# Nanobody variants against a Bacteroidota ClpS protein

The target is an adaptor protein ClpS core domain-containing protein from Bacteroidota.

Target sequence: MDLNPEEQEIGKVDVLASKEHQIILHNDDVNTFDHVINCLIRYCEHTLEQAEQCAYIVHYKGKCVVKTGSFEDLEPRCTSLLKAGLSAELV

Starting nanobody, numbered sequentially rather than by an antibody scheme: QVQLVESGGALVQPGGSLRLSCAASGFTVSDYNMRWYRQAPGKEREWVATIARNGGLTAYEDSVKGRFTISRDDARNTVYLQMNSLKPEDTAVYYCAKEPPWSGRGGGYESWGQGTQVTVSS

Predicted starting complex, target first:
């Protein structure tokens, strides 16, 4: 295990920066799993596994945080999700 | 019972401005992604703008970005579409929606309101 103080410091900075904003995807009855998965891969840079897991969480729990980061990074991603017809929000 | 009532459509000259209103009842507009669509004669209904729930992030179809602004007044439970620099291509019936147009409603089963007619003509 090679977690060192520098990696922990970088991790803390990343967490503090990412806590500024989140994209939350909400369930709706209109979008297919395939469409949601494709959008998450394309606009949130998910792997297939991440997108499938998020789509599952959205379906069964009603919503899922799909990306965290700065407003500048997240705003265009969330805008793309909205254009694709998904029920997304940026918080 | 959920209801959406669009108003504010009119005949305007190219370059003019118009503000559409969508009065909602039966639900709180800030709890949902609210959307405007439009349908020109002989064309399919197309998405125009969305205001996301809660924090109100907005998104626009490319041809209206910079000219149209979607907003909402939570105290009045109303969604607006401010349309500036209007062009003849914006001529359409405009509809407010809480969900995408084909969402579980089916093509011929959608519960769209009557919409509001916007005509941009010299």
């Amino acid at each position: 295990m090679d977690l060192n103080p520098e990696e922990q410091e970088i991790g803390k900075v990343d967490v503090l920066a990412s806590k500024e904003h989140q994209i939350i995807l909400h369930n709706d009855d209109v979008n297919t799993f395939d469409h949601v998965i494709n959008c998450l891969i394309r606009y949130c840079e998910h792997t297939l596994e991440q997108a499938e897991q998020c789509a599952y969480i959205v379906h069964y729990k009603g919503k899922c945080v799909v990306k965290t980061g700065s407003f500048e990074d997240l705003e265009p991603r969330c805008t793309s999700l909205l254009k694709a017809g998904l029920s997304a929000e940026l918080v | 019972q959920v209801q959406l009532v669009e108003s504010g459509g009119a005949l305007v000259q190219p370059g003019g401005s118009l503000r559409l209103s969508c009065a909602a009842s039966g639900f709180t507009v800030s709890d949902y992604n609210m959307r405007w669509y439009r349908q020109a004669p002989g064309k399919e209904r197309e998405w125009v703008a969305t205001i996301a729930r809660n924090g109100g992030l907005t998104a626009y179809e490319d041809s209206v970005k910079g000219r149209f602004t979607i907003s909402r007044d939570d105290a009045r439970n109303t969604v607006y579409l401010q349309m500036n620099s209007l062009k003849p291509e914006d001529t359409a019936v405009y509809y407010c929606a809480k969900e995408p147009p084909w969402s579980g409603r089916g093509g011929g089963y959608e519960s769209w309101g009557q919409g509001t007619q916007v005509t941009v003509s010299s």

All structures and binding effects described here are computed, and none has been measured.

## Leu57Gln

Leu57Gln, in CDR2, is predicted to be severely damaging. In the starting design, Leu57 rests against the target's Glu75, Cys78, Leu82 and Leu90, whereas the variant has no reliable bound structure. A polar amide probably suits this largely hydrophobic patch poorly. The starting design remains the parent, the best design so far.

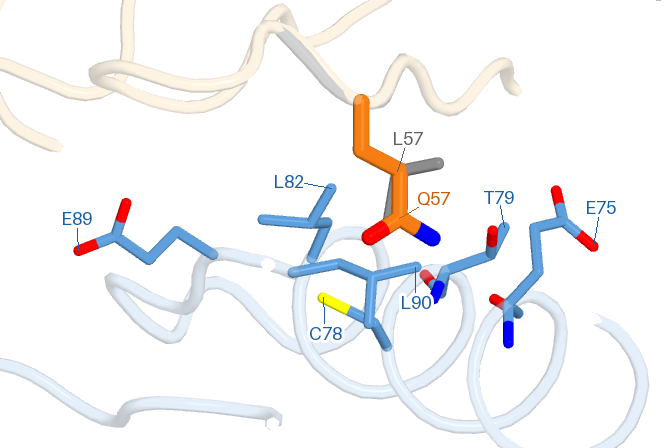
Leu57Gln, with the old side chain in gray, the new in orange, and target residues including Cys78, Leu82 and Leu90 in blue. In every panel, a dashed line is a polar contact in that particular model; the description keeps to bonds found in a majority of the models.

## Arg105Gly

Arg105Gly, in CDR3, is expected to enhance affinity. The arginine has no stable partner, while glycine brushes the target's Val30 and Asn31. Elsewhere, binder Leu57 loses contact with target Leu90. These contacts hardly explain the gain, though shedding a bulky side chain may help the loop settle. This variant becomes the parent.

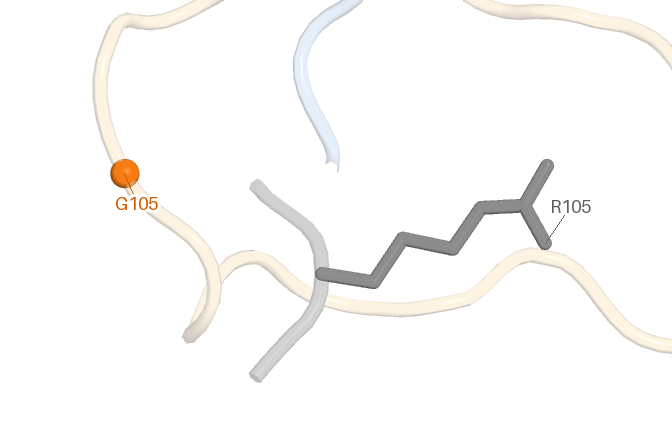
Arg105Gly, with no target residue near enough to be drawn.

## Ala59Ser/Trp102Val

With Ala59Ser/Trp102Val, predicted binding is sharply reduced. In the parent, Ala59 of CDR2 lies against target Leu82 and Trp102 of CDR3 against target Asp29. The variant cannot be placed on the target with confidence, and either substitution could be responsible.

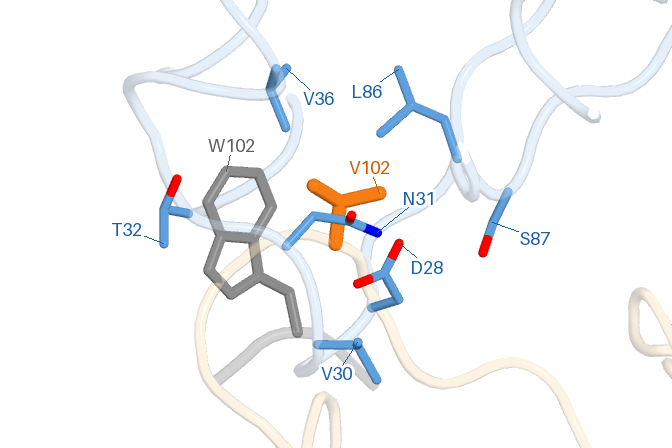
Trp102Val among target residues including Asp28, Val30, Asn31 and Leu86.

## Trp102Tyr

Trp102Tyr outperforms the parent in silico and is carried forward. Tyrosine keeps the tryptophan's contact with target Asp29 and adds one with Val30, suggesting that the smaller side chain fits this target loop more easily.

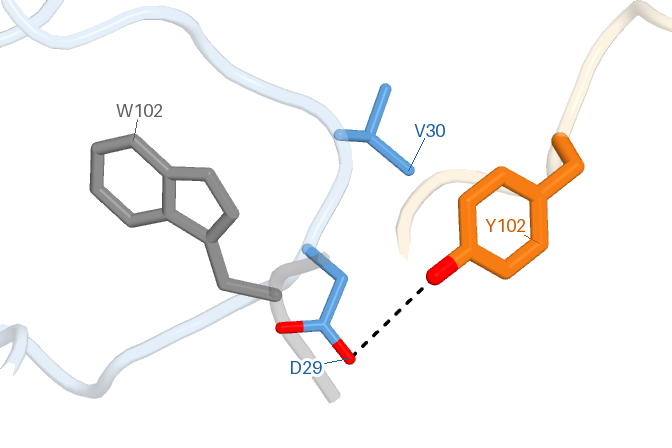
Trp102Tyr beside target Asp29 and Val30.

## Pro101Ile/Tyr102Asn

The CDR3 pair Pro101Ile/Tyr102Asn is predicted to be advantageous, and both substitutions enter the parent. Ile101 only grazes target Val30, as proline does, and Asn102 keeps Val30 but gives up Asp29.

Elsewhere, binder Arg35 replaces binder Glu99 as a hydrogen-bond partner of target Ser87, and binder Ser103 settles against target His35. Packing is lost between Arg35 and target Gly85, and between binder Leu57 and target Glu75. The benefit may come from this rearrangement, but cannot be assigned to either substitution.

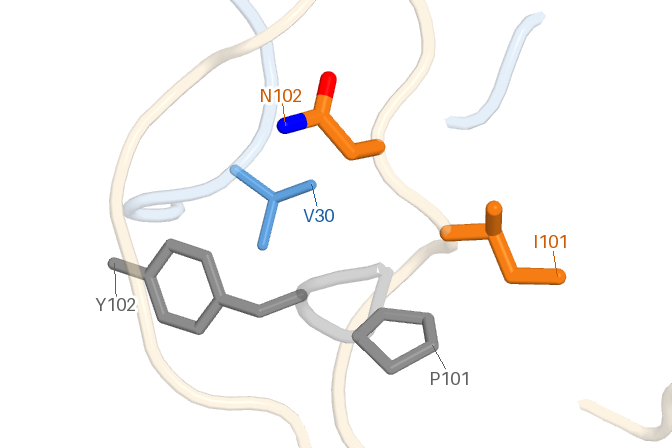
Pro101Ile/Tyr102Asn beside target Val30.

## Arg35Gly/Ala59Ser

Arg35Gly/Ala59Ser is expected to be a much weaker binder, and no dependable complex emerges. The parent's Arg35, in CDR1, hydrogen-bonds to target Ser87 and the backbone of Gly85, which glycine has no side chain to reach. Ala59Ser also puts a hydroxyl beside target Leu82, so the two effects cannot be separated.

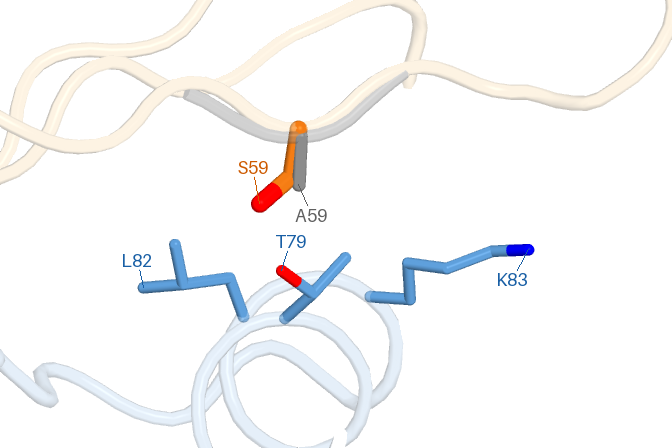
Ala59Ser near target Thr79, Leu82 and Lys83.

## Asn33Leu

Asn33Leu, in CDR1, is predicted to be highly damaging. Asn33 sits against target Ser87 and hydrogen-bonds to the backbone of Ala88, in a strand. Leucine is similar in size but its side chain cannot form that bond, which may be why the variant finds no convincing binding mode.

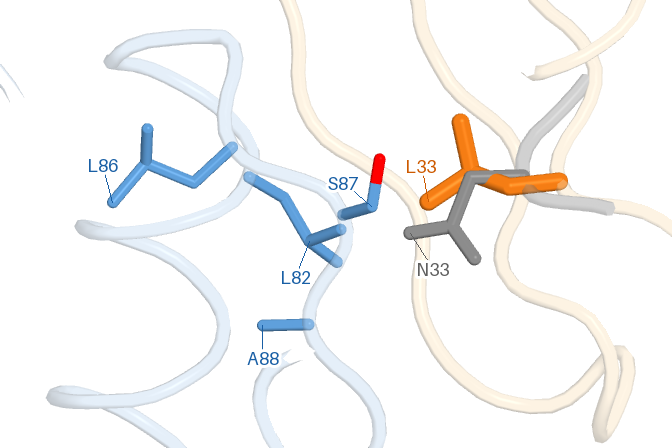
Asn33Leu with target Leu82, Leu86, Ser87 and Ala88.

## Leu57Ser

Leu57Ser underperforms in silico. Serine trades the leucine's packing against target Cys78 and Leu82 for a hydrogen bond to the backbone of Leu90. Binder Asn54 moves its hydrogen bond from target Glu89 to that same backbone, and binder Ala52 loses target Leu82. The new polar bonds apparently do not repay the lost hydrophobic contact.

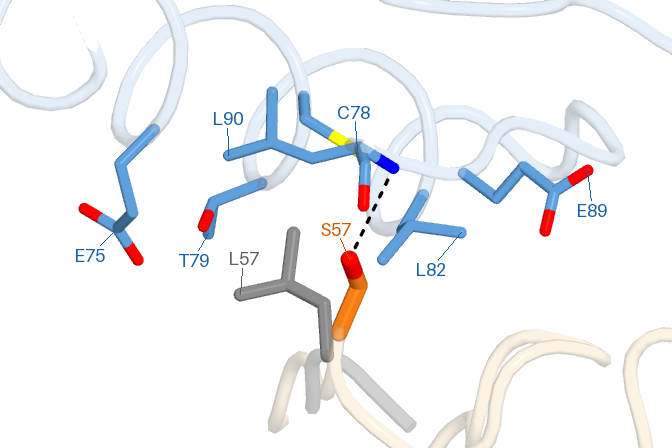
Leu57Ser among target residues including Cys78, Leu82, Glu89 and Leu90.

## Asn33Ile/Ser103Pro

Predicted binding is greatly reduced by Asn33Ile/Ser103Pro, and the bound arrangement becomes uncertain. Isoleucine removes the amide that bonds to the backbone of target Ala88. Proline replaces a CDR3 serine that hydrogen-bonds to target Asn31 and leans on His35. Either loss could matter.

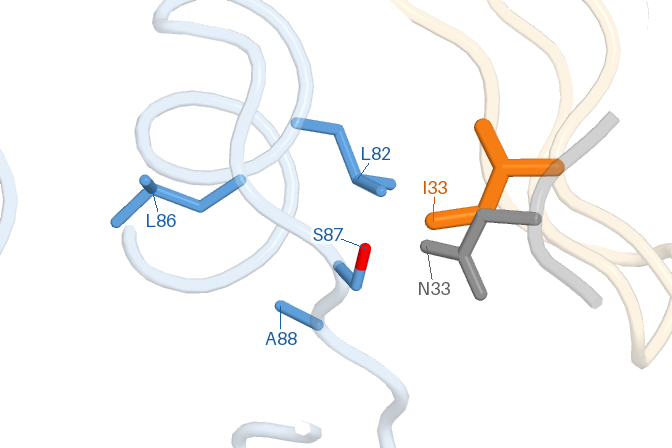
Asn33Ile with target Leu82, Leu86, Ser87 and Ala88.

## Ala52Leu/Thr58Gln

Ala52Leu/Thr58Gln, in CDR2, is expected to reduce affinity substantially. Leu52 keeps the alanine's contacts with target Leu82 and Glu89 and adds Leu90, while Gln58 loses the threonine's faint contact with Thr79 and Leu82.

The binder shifts. Its Arg53 gains a salt bridge with target Glu89, but its Asn33 leaves Ser87, and its Arg35 exchanges bonds to Gly85 and Ser87 for one to the Leu86 backbone. The larger residue at position 52 may push the binder out of register, although it is not tested alone.

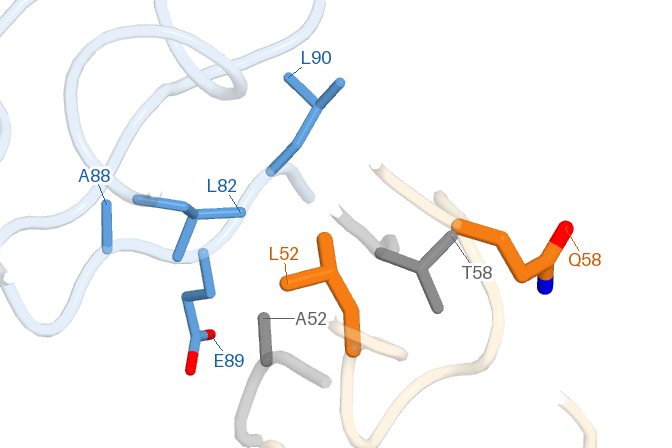
Ala52Leu/Thr58Gln near target Leu82, Ala88, Glu89 and Leu90.

## Arg53Leu/Gly107Val

Arg53Leu/Gly107Val is expected to be a weaker binder. In CDR2, Leu53 still lies against target His26 and Glu89 but lacks the arginine's hydrogen bond to His26. In CDR3, Val107 loses the glycine's light contact with target Asp29 and Val30, and binder Pro100 and Ser103 part from target Asp28 and His35, respectively. These losses seem to outweigh gains elsewhere, such as a bond from binder Asn33 to the target's Leu86 backbone.

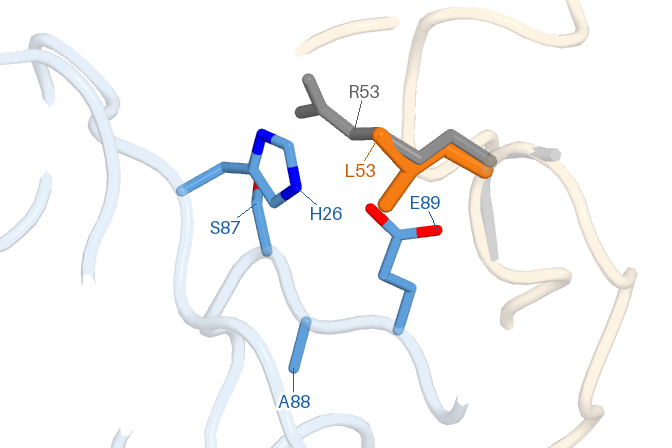
Arg53Leu with target His26, Ser87, Ala88 and Glu89.

## Asn33Val

Asn33Val underperforms by a wide margin in silico. Valine fits against target Leu82 and Ser87, but the hydrogen bond to the Ala88 backbone disappears, as does the one from binder Arg35 to target Ser87. Together with Asn33Leu, this suggests that hydrophobic packing cannot stand in for the amide.

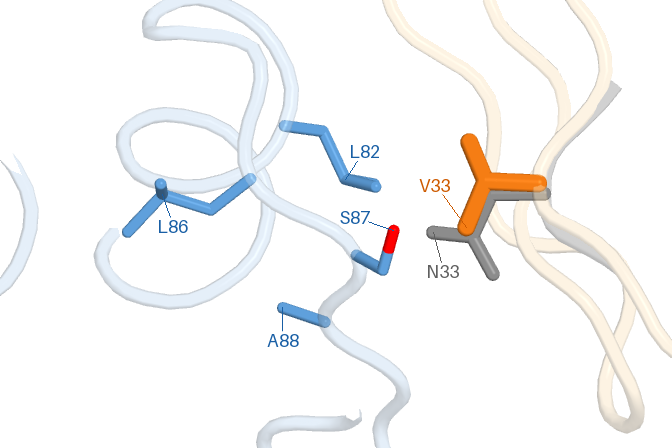
Asn33Val with target Leu82, Leu86, Ser87 and Ala88.

## Arg35Asn/Arg53Gln

Arg35Asn/Arg53Gln is predicted to be very damaging, leaving no well-defined complex. In the parent, Arg35 bonds to target Gly85 and Ser87, and Arg53 to target His26. Both replacements can form hydrogen bonds, so reach or positive charge probably matters at one or both positions.

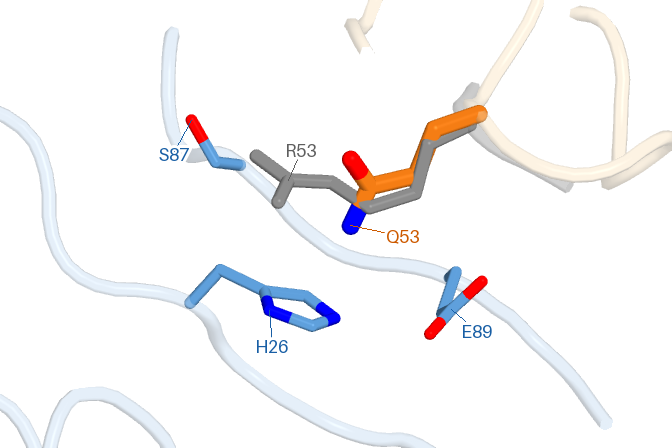
Arg53Gln near target His26, Ser87 and Glu89.

## Thr50Tyr

Thr50Tyr, in CDR2, is expected to reduce affinity steeply. Threonine only skims target Leu82, yet with tyrosine the binder has no trustworthy placement. There is probably too little room here for an aromatic ring.

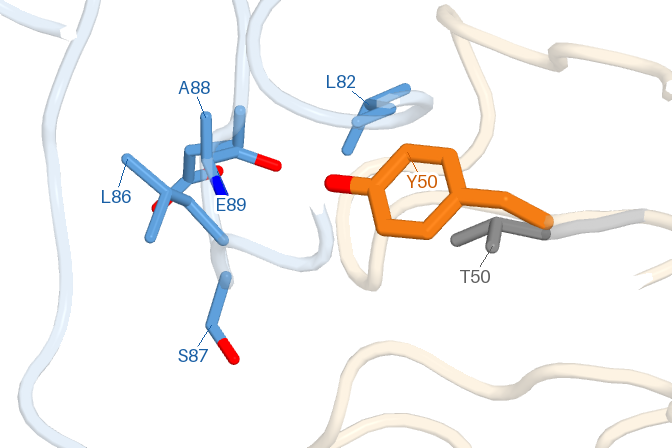
Thr50Tyr among target residues including Leu82, Ser87 and Ala88.

## Glu99Gln

With Glu99Gln, in CDR3, predicted binding is strongly reduced. Glutamate lightly touches target Asp28, Asp29 and Val30, and glutamine just as lightly touches Asp28, Val30 and Ser87. Binder Ser103 also loses target His35. Such small changes do not explain so large an effect, though the charge might help shape CDR3.

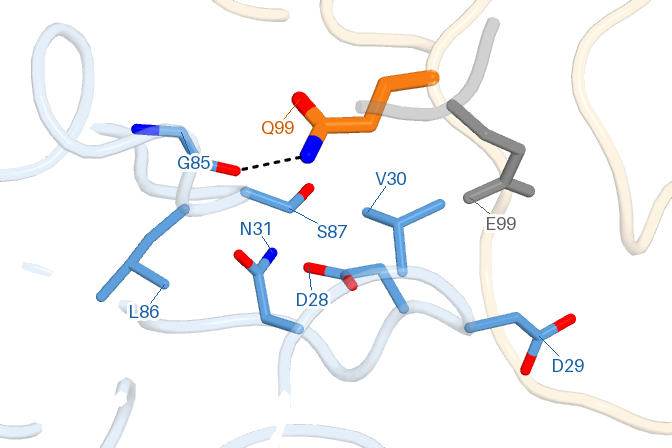
Glu99Gln among target residues including Asp28, Asp29, Val30 and Ser87.

## Asn33Ser/Ala52Gly

Asn33Ser/Ala52Gly is expected to be a far weaker binder. Ser33 merely grazes target Leu82 and Ser87 and makes no bond to Ala88, while Gly52 loses the alanine's packing against Leu82 and Glu89. Binder Arg35 also stops bonding to target Ser87. One or both replacements may be too short.

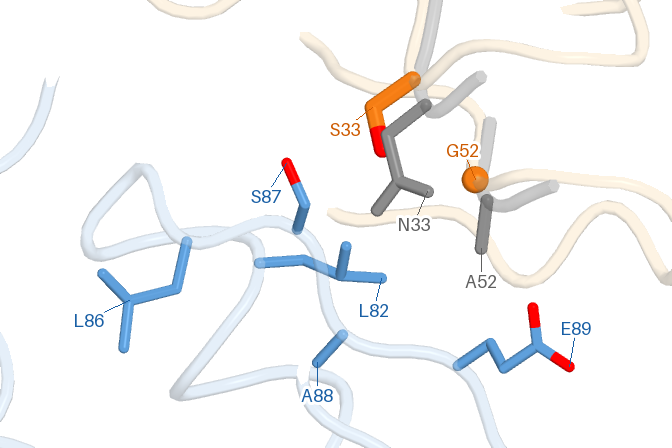
Asn33Ser/Ala52Gly near target residues including Leu82, Ser87, Ala88 and Glu89.

## Leu57Lys/Pro100Ile

Leu57Lys/Pro100Ile underperforms heavily in silico and yields no credible bound structure. Lysine brings a charge to where leucine meets target Cys78 and Leu82. Isoleucine replaces a rigid CDR3 proline nestled against target Asp28, Val30 and Gly85. Their separate contributions are unknown.

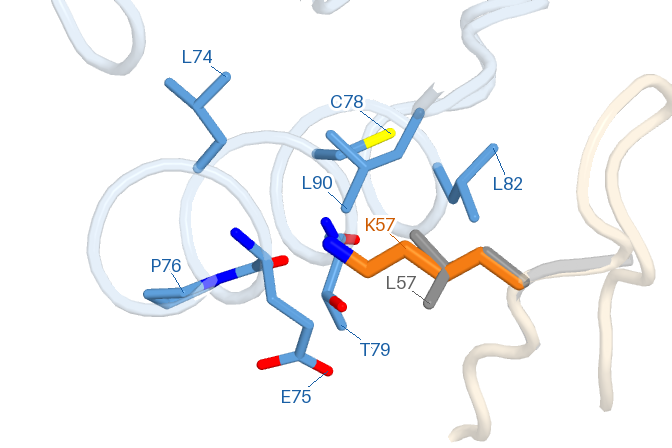
Leu57Lys among target residues including Glu75, Cys78, Leu82 and Leu90.

## Pro101Ile/Trp102Asn/Arg105Gly

The best design overall carries Pro101Ile/Trp102Asn/Arg105Gly, all in CDR3, and is expected to be a much stronger binder than the starting nanobody.

Final sequence: QVQLVESGGALVQPGGSLRLSCAASGFTVSDYNMRWYRQAPGKEREWVATIARNGGLTAYEDSVKGRFTISRDDARNTVYLQMNSLKPEDTAVYYCAKEPINSGGGGGYESWGQGTQVTVSS

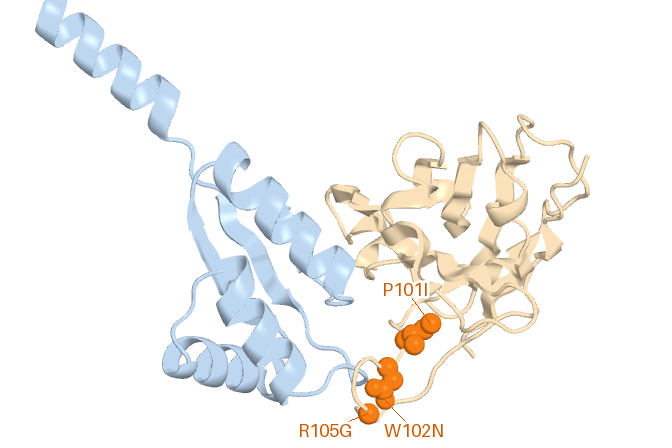
The whole complex, with the target in pale blue, the binder in pale orange and side chains that differ from the start as orange spheres.

## What the predictions favor

Along the target's stretch from Gly85 to Ala88, the predictions favor polar side chains that reach the backbone: Asn at binder position 33 and Arg at 35. Nearby, binder Arg53 and Asn54 hydrogen-bond to target His26 and Glu89, respectively. The evidence is firmest for Asn33, since the arginines are changed only in paired substitutions and Asn54 is never varied.

Around target Cys78 and Leu82, they favor hydrophobic Leu at binder position 57, accompanied by the compact Thr50, Ala52 and Ala59. Framework Trp47 and Asp62, also unvaried, meet target Lys83 through packing and a salt bridge.

Against the target's loop from Asp28 to Asn31, the favored CDR3 keeps Glu99 and has Gly105 and the Ile101/Asn102 pair. Its Pro100, Asn102 and Ser103 supply packing, Ser103 bonds to target Asn31, and Gly106 pairs backbone to backbone with target Val30.

The predictions argue against hydrophobic residues at binder position 33, polar ones at 57, bulk at 50 and possibly 52, and neutralizing Glu99. As Thr50 and Glu99 suggest, a residue with little direct target contact is not necessarily safe to replace.